# Reading the interface between a minibinder and RecX

The target is the regulatory protein RecX from Cellvibrionales: MLEAPADATPAKARNYAMGLLTGRDYSRAELATKLNKRFDNHSAIDEVLQRLADEGLQSDERFAEAFVRSRILRGHGLTRIRQDIRQKGIADELVGQTLDAADVDWMDLAREVAQRKFGQRQAADQRETAKRMRFLQYRGFNYDQIKYALQGCSDDPVNDLGFID

The starting binder has 76 residues: MSDDEDFEELKKVAKILYKELAKYYSDDEIDFEEFLKFVIQQLKDDDDDDYYNEDFTISEIIARMKELIKILDKNR

Here is the predicted structure of the unmutated complex.
Amino acid sequence: MLEAPADATPAKARNYAMGLLTGRDYSRAELATKLNKRFDNHSAIDEVLQRLADEGLQSDERFAEAFVRSRILRGHGLTRIRQDIRQKGIADELVGQTLDAADVDWMDLAREVAQRKFGQRQAADQRETAKRMRFLQYRGFNYDQIKYALQGCSDDPVNDLGFID
Amino acid sequence: MSDDEDFEELKKVAKILYKELAKYYSDDEIDFEEFLKFVIQQLKDDDDDDYYNEDFTISEIIARMKELIKILDKNR
């Protein structure tokens, strides 16, 4: 019994992958996942992916840059972006390089996100403050960024009573 | 200026890209119409919701295909 080449040829896998790449950049791992769902020949898929990377048609570097930019625009913090991009199979070194190159002021980003979500009205009580903190934590901001974000709408004297110079 | 003109440009650029890809494979390649179907699917199907929230426009896909053609030309 001979397996027909109908679904398993490298050419078919490559043409499908190129169709995906006409829409956006993909990480190598993400393309691998999509190809393995559609085709059963894993060794042909690996060869296609390697060739696409060698030709520069697939690039983890371009993917990482676009991904980080998109997540910053959505108001995601550093912790969440690292978690999400790691799930796309991007190496930790490239993640670090990409985030460093983005040169983001995470403190200001957290404040912009908080102002868009909550406006300039101060939290009415500690329960509301806790809800606001959890929202920003879910977005991936750390404690210092969250504190800065929630204090950024007001210069009220209460803000400096415990502050060290 | 019109969706018909944009779609004809998309088909033209897709054919150029397809011909560049076909240089590497035998006669058992996926035909152009099936390749074009994959390209058209990008106009309305992007379910990686964390990365993109909206469908791509025809102009965006045309620009993207031109960049891929440039990459292939650099590698010859």

The site includes a target helix carrying R14, N15, M18 and T22, the following loop at R24 and D25, a patch around G56 and L57, and a helical stretch from R62 to R74. The binder meets it with three helices and their connecting loops. Everything said here about structure and binding comes from computed predictions, not measurements. Each design adds one mutation to the current lead, the best binder so far, and is compared with it.

## Helix 3 and the target's loops

What follows from N75→Y, when binder N75 hydrogen-bonds to the backbone of target E55? The mutation is predicted to be harmless but brings no gain, so the starting binder remains the current lead. Tyrosine only grazes E55, which suggests that the hydrogen bond is dispensable.

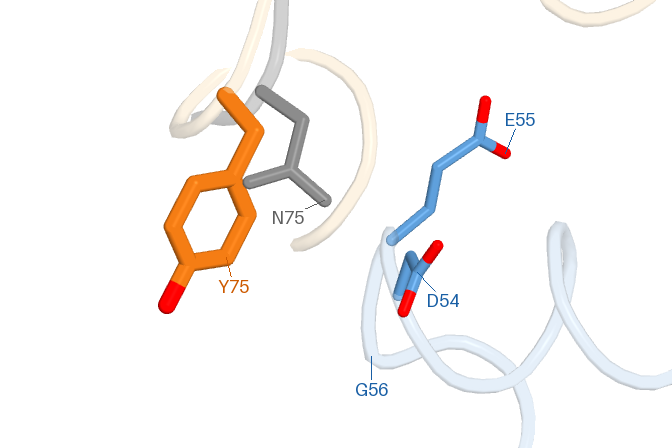
N75→Y beside target D54, E55 and G56, with the old side chain gray, the new one orange and target residues blue. Here and below, any dashes link polar atoms that lie close in one sampled model; the text follows the consensus of the predictions, so the two can differ.

Binder I71 rests on target G56 and L57. How does I71→S fare? Computed binding goes down. The model cannot place this design reliably, but a small, polar serine probably covers the patch less well than isoleucine does.

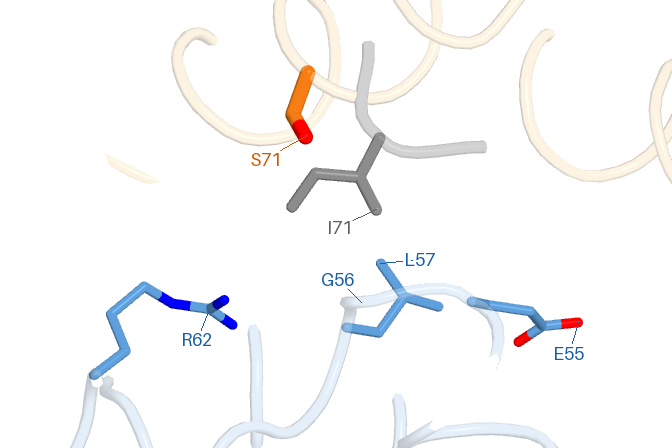
I71→S with target E55, G56, L57 and R62.

Binder R64 hydrogen-bonds to the backbone of target L21 and R24, packs against T22, R24 and D25, and forms a salt bridge with D25, though it lies near the like-charged R62. What does R64→D do? The predicted effect is strongly negative, and the pose becomes uncertain. Aspartate's short side chain cannot donate those hydrogen bonds and probably repels target D25.

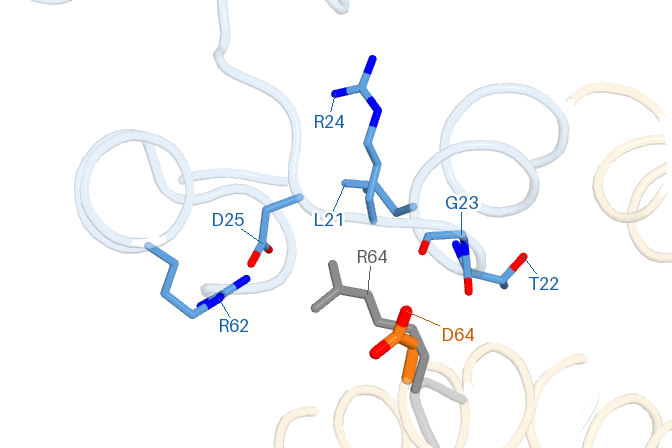
R64→D laid onto the earlier pose, with target L21 through D25 and R62.

## Along the target helix from R14 to T22

In the binder's first loop, Y25 lies against target R14. What happens with Y25→W? Computed binding stays about level, and the mutation is not kept. Tryptophan touches target R14, V48, R51 and L52, so a wider contact is not necessarily a better one.

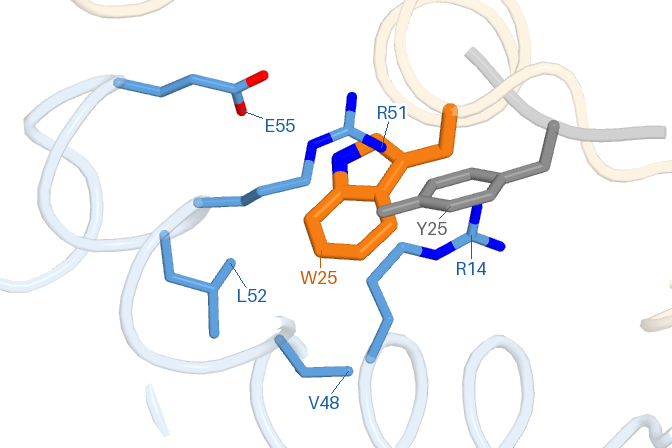
Y25→W near target R14, V48, R51 and L52, with the old binder laid onto the new pose.

V39, in binder helix 2, only brushes target T22. How does the design with V39→N compare? It is predicted to weaken binding greatly and yields no dependable pose. So light a contact does not explain the loss. Perhaps polar asparagine is poorly accommodated in a sheltered spot, or it unsettles the helix.

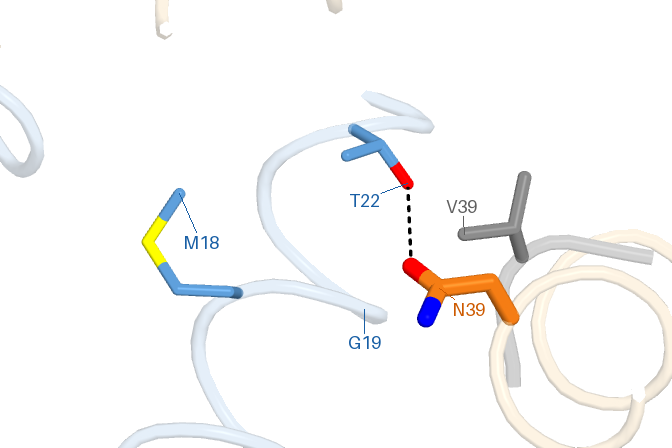
V39→N with target M18, G19 and T22.

What comes of I30→L in binder helix 2, where isoleucine packs against target N15? The predicted effect is neutral, leaving the current lead in place. Leucine contacts target A11 instead, while binder D31 gains a backbone hydrogen bond to N15, apparently an even trade.

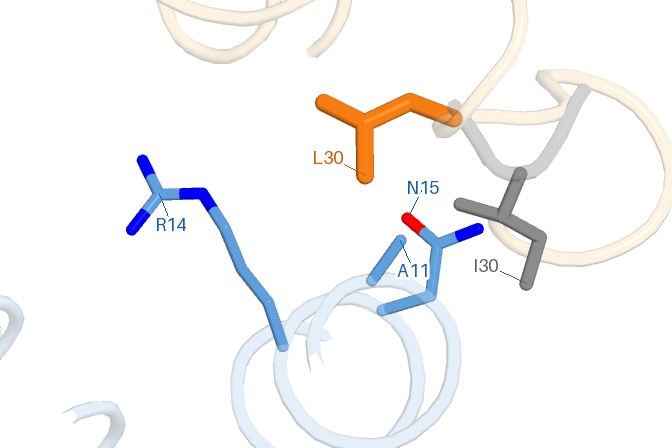
I30→L near target A11, R14 and N15, with the old binder laid onto the new pose.

From binder helix 3, L68 contacts both target T22 and L57. What is the effect of L68→W? Computed binding goes down sharply. No trustworthy pose emerges, but tryptophan is likely too bulky for the space that leucine fills.

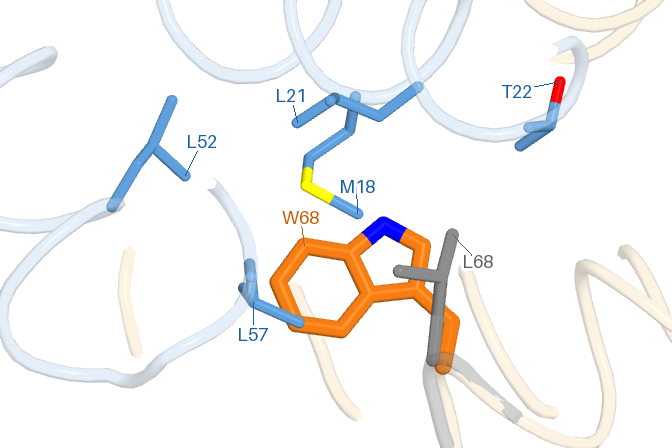
L68→W laid onto the earlier pose, among target M18, L21, T22, L52 and L57.

What if binder I30, still against target N15, takes the mutation I30→N? This is predicted to strengthen binding, and the design becomes the current lead. Asparagine makes no lasting target contact, so direct interactions do not explain the gain. It often suits turns and helix starts, and may help shape the binder here.

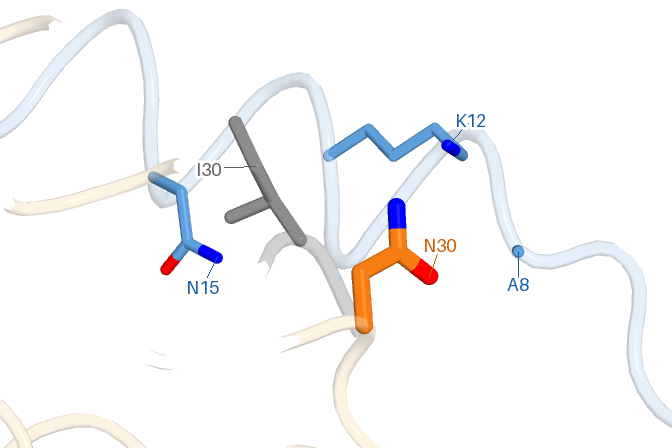
I30→N with target A8, K12 and N15.

## Helix 1 and the first loop

With I30→N carried forward, binder Y25 packs against target P10 and R14. How does Y25→H perform? It is predicted to be harmful. Histidine still lies against R14 and even hydrogen-bonds to it, but no longer packs on P10. The new bond may not repay the loss of the larger ring.

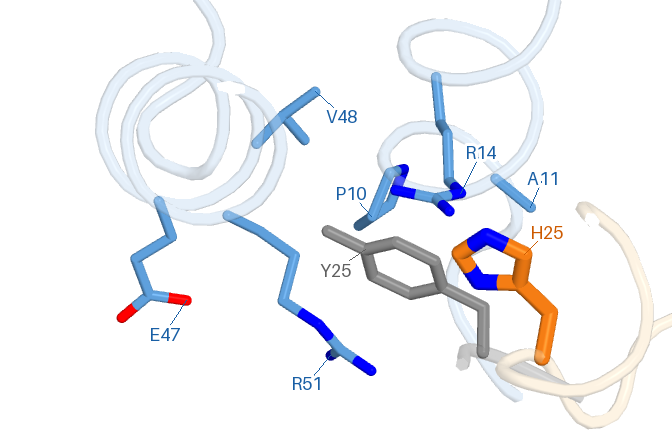
Y25→H with target P10, A11, R14, E47, V48 and R51.

In helix 1, binder L21 sits on target M18 and makes a backbone hydrogen bond to R14. What does L21→M bring? The predicted effect is negative. Methionine keeps both contacts and adds target N15, while binder F35 reaches target G19. However, binder Q42 loses its packing on G19, as does R64 on target D25. The longer side chain may shift the fit elsewhere.

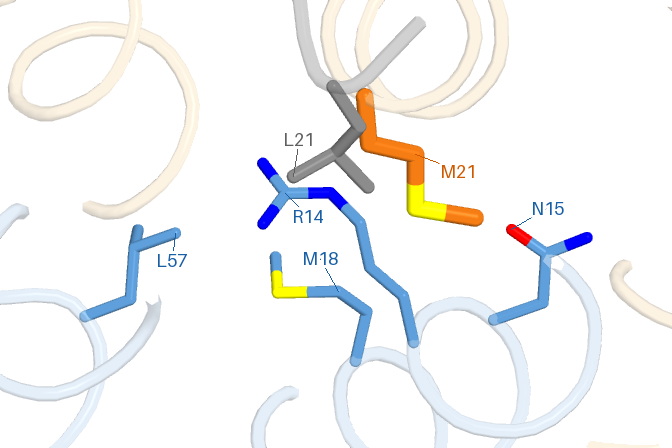
L21→M with target R14, N15, M18 and L57.

How does Y25→W fare in the current lead, where the tyrosine contacts target P10 and R14? This time computed binding goes down. Tryptophan merely skims target A11, and packing is lost between binder F35 and target N15 and between binder R64 and target D25. The mutation is harmless alongside I30, so N30 seems to change how this loop can sit.

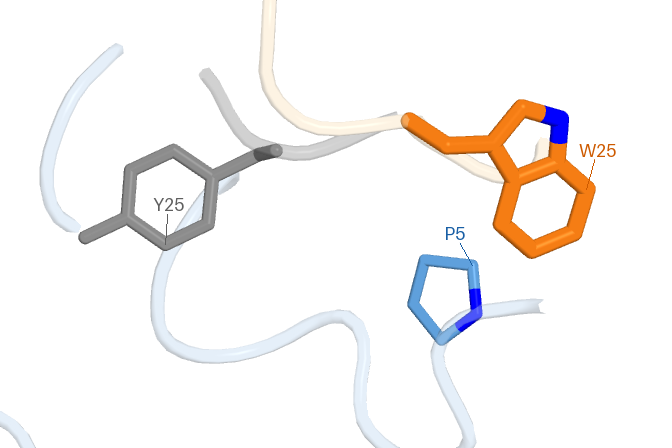
Y25→W and target P5, with the old binder laid onto the new pose.

And Y25→N, replacing that same ring against target P10 and R14? It is predicted to weaken binding. Asparagine hardly reaches target A11. Binder F38 trades target N15 and R38 for G19 and L20, binder F35 loses N15, and binder L68 gains target M18. Taken together, the substitutions suggest that tyrosine best holds this loop in place in the current lead.

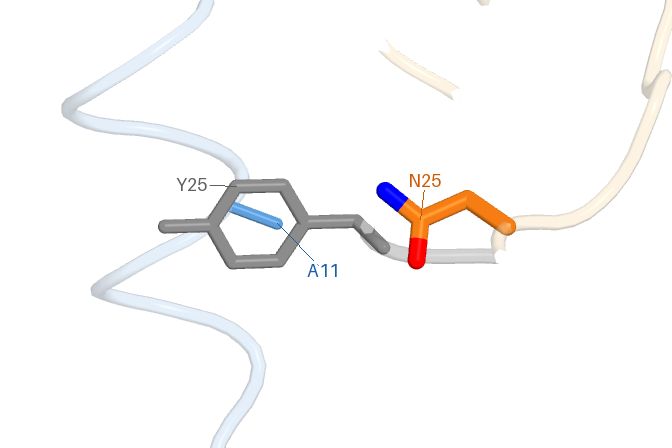
Y25→N and target A11, with the old binder laid onto the new pose.

## Helix 2

Binder N30 has no stable partner on the target. What results from N30→D? The mutation is predicted to be very harmful. Aspartate finds no partner either, yet binder F35 and F38 both lose target N15, and F38 also loses target R38. Another negative charge in an already acidic stretch may displace the start of helix 2.

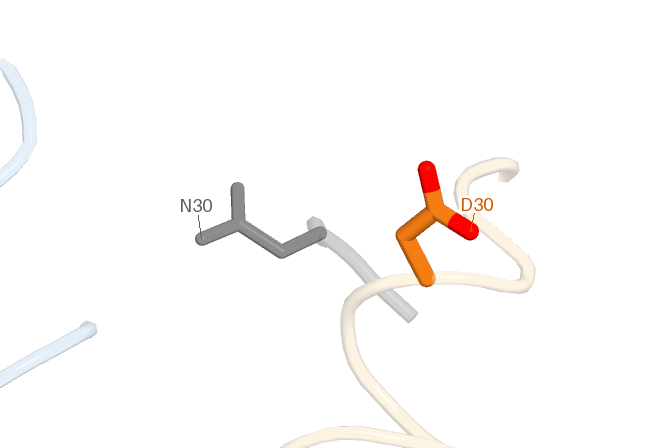
N30→D with the old binder laid onto the new pose and no target residue near enough to draw.

Binder F38 lies against target N15, Y16 and R38. What changes with F38→Y? Computed binding goes up, making this design the current lead. Tyrosine preserves the packing and adds a hydrogen bond to target R38. The likely benefit is a polar contact gained without giving up the ring's fit.

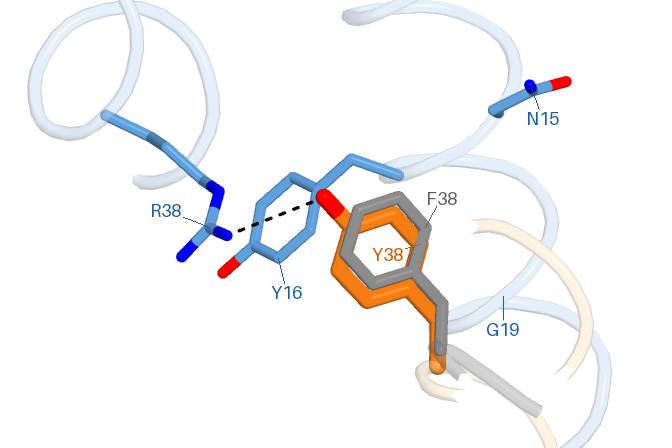
F38→Y with target N15, Y16, G19 and R38.

What about E34→R, at a binder position with no persistent target contact? The predicted effect is negative. Arginine makes no steady contact either, so the cause is unclear. Reversing the charge may be unfavorable near a target surface that carries K12 and R38.

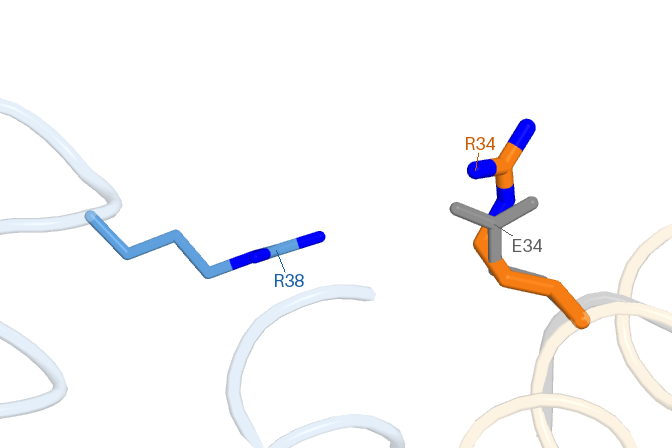
E34→R with target R38.

## The loop between helices 2 and 3

Binder F56 rests on target G23. How does F56→P turn out? It is predicted to be helpful and joins I30→N and F38→Y in the current lead. Proline scarcely meets G23, but binder Q42 gains packing on target L20, and binder Y52 gains a backbone hydrogen bond to target R74. Meanwhile binder L21 loses its hydrogen bond to target R14, and Y25 leaves target P10 and A11. Proline may restrict the loop to a shape that seats its neighbors better.

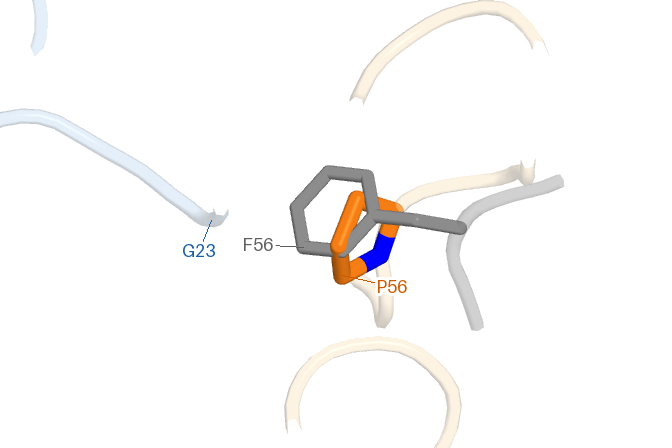
F56→P with target G23.

Binder Y52 packs against target R24, F63 and F67 and makes backbone hydrogen bonds to S70 and R74. What does Y52→D do? Computed binding is essentially unchanged, and the current lead stands. Aspartate retains only the backbone bond to R74, while binder D31 gains one to target N15. Either the ring contributes less than its contacts suggest, or the distant gain compensates.

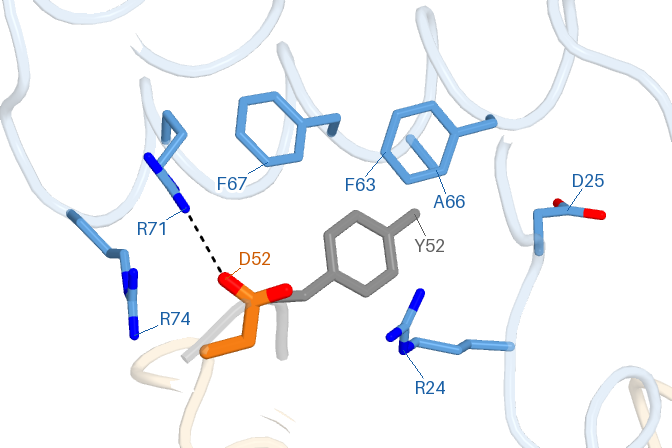
Y52→D with target R24, F63, F67, R74 and their neighbors.

## The whole interface

The best design combines I30→N, F38→Y and F56→P, and its computed binding is far above that of the starting binder.

Its sequence is: MSDDEDFEELKKVAKILYKELAKYYSDDENDFEEFLKYVIQQLKDDDDDDYYNEDPTISEIIARMKELIKILDKNR

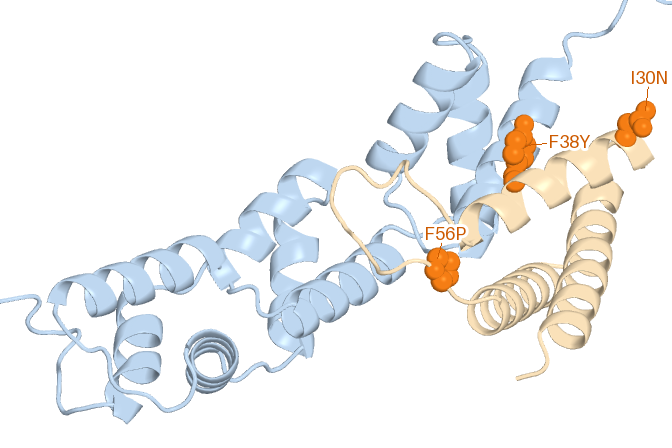
The final complex, with the target pale blue, the binder pale orange and the side chains from I30→N, F38→Y and F56→P as orange spheres.

The predictions favor a binder anchored around target T22, D25 and L57. On the binder, this means arginine at 64 to engage target D25 and the nearby backbone, with aliphatic side chains of fitting size at V39, L68 and I71. Along the target helix, they favor binder L21 against M18, Y25 against R14, and a tyrosine at 38 that both packs and hydrogen-bonds to target R38. Glutamate is preferred to arginine at binder position 34, and forms a salt bridge with target K12 in the final model. Binder N30 and P56 are favored despite little direct contact, probably for their effect on shape.

The predictions argue against an acid at binder positions 30 or 64, polar replacements such as asparagine at 39 or serine at 71, tryptophan's bulk at 68, and methionine at 21. With N30 present, they also disfavor histidine, tryptophan and asparagine at 25. Positions 52 and 75 appear more forgiving, though each has been tried with only one substitution.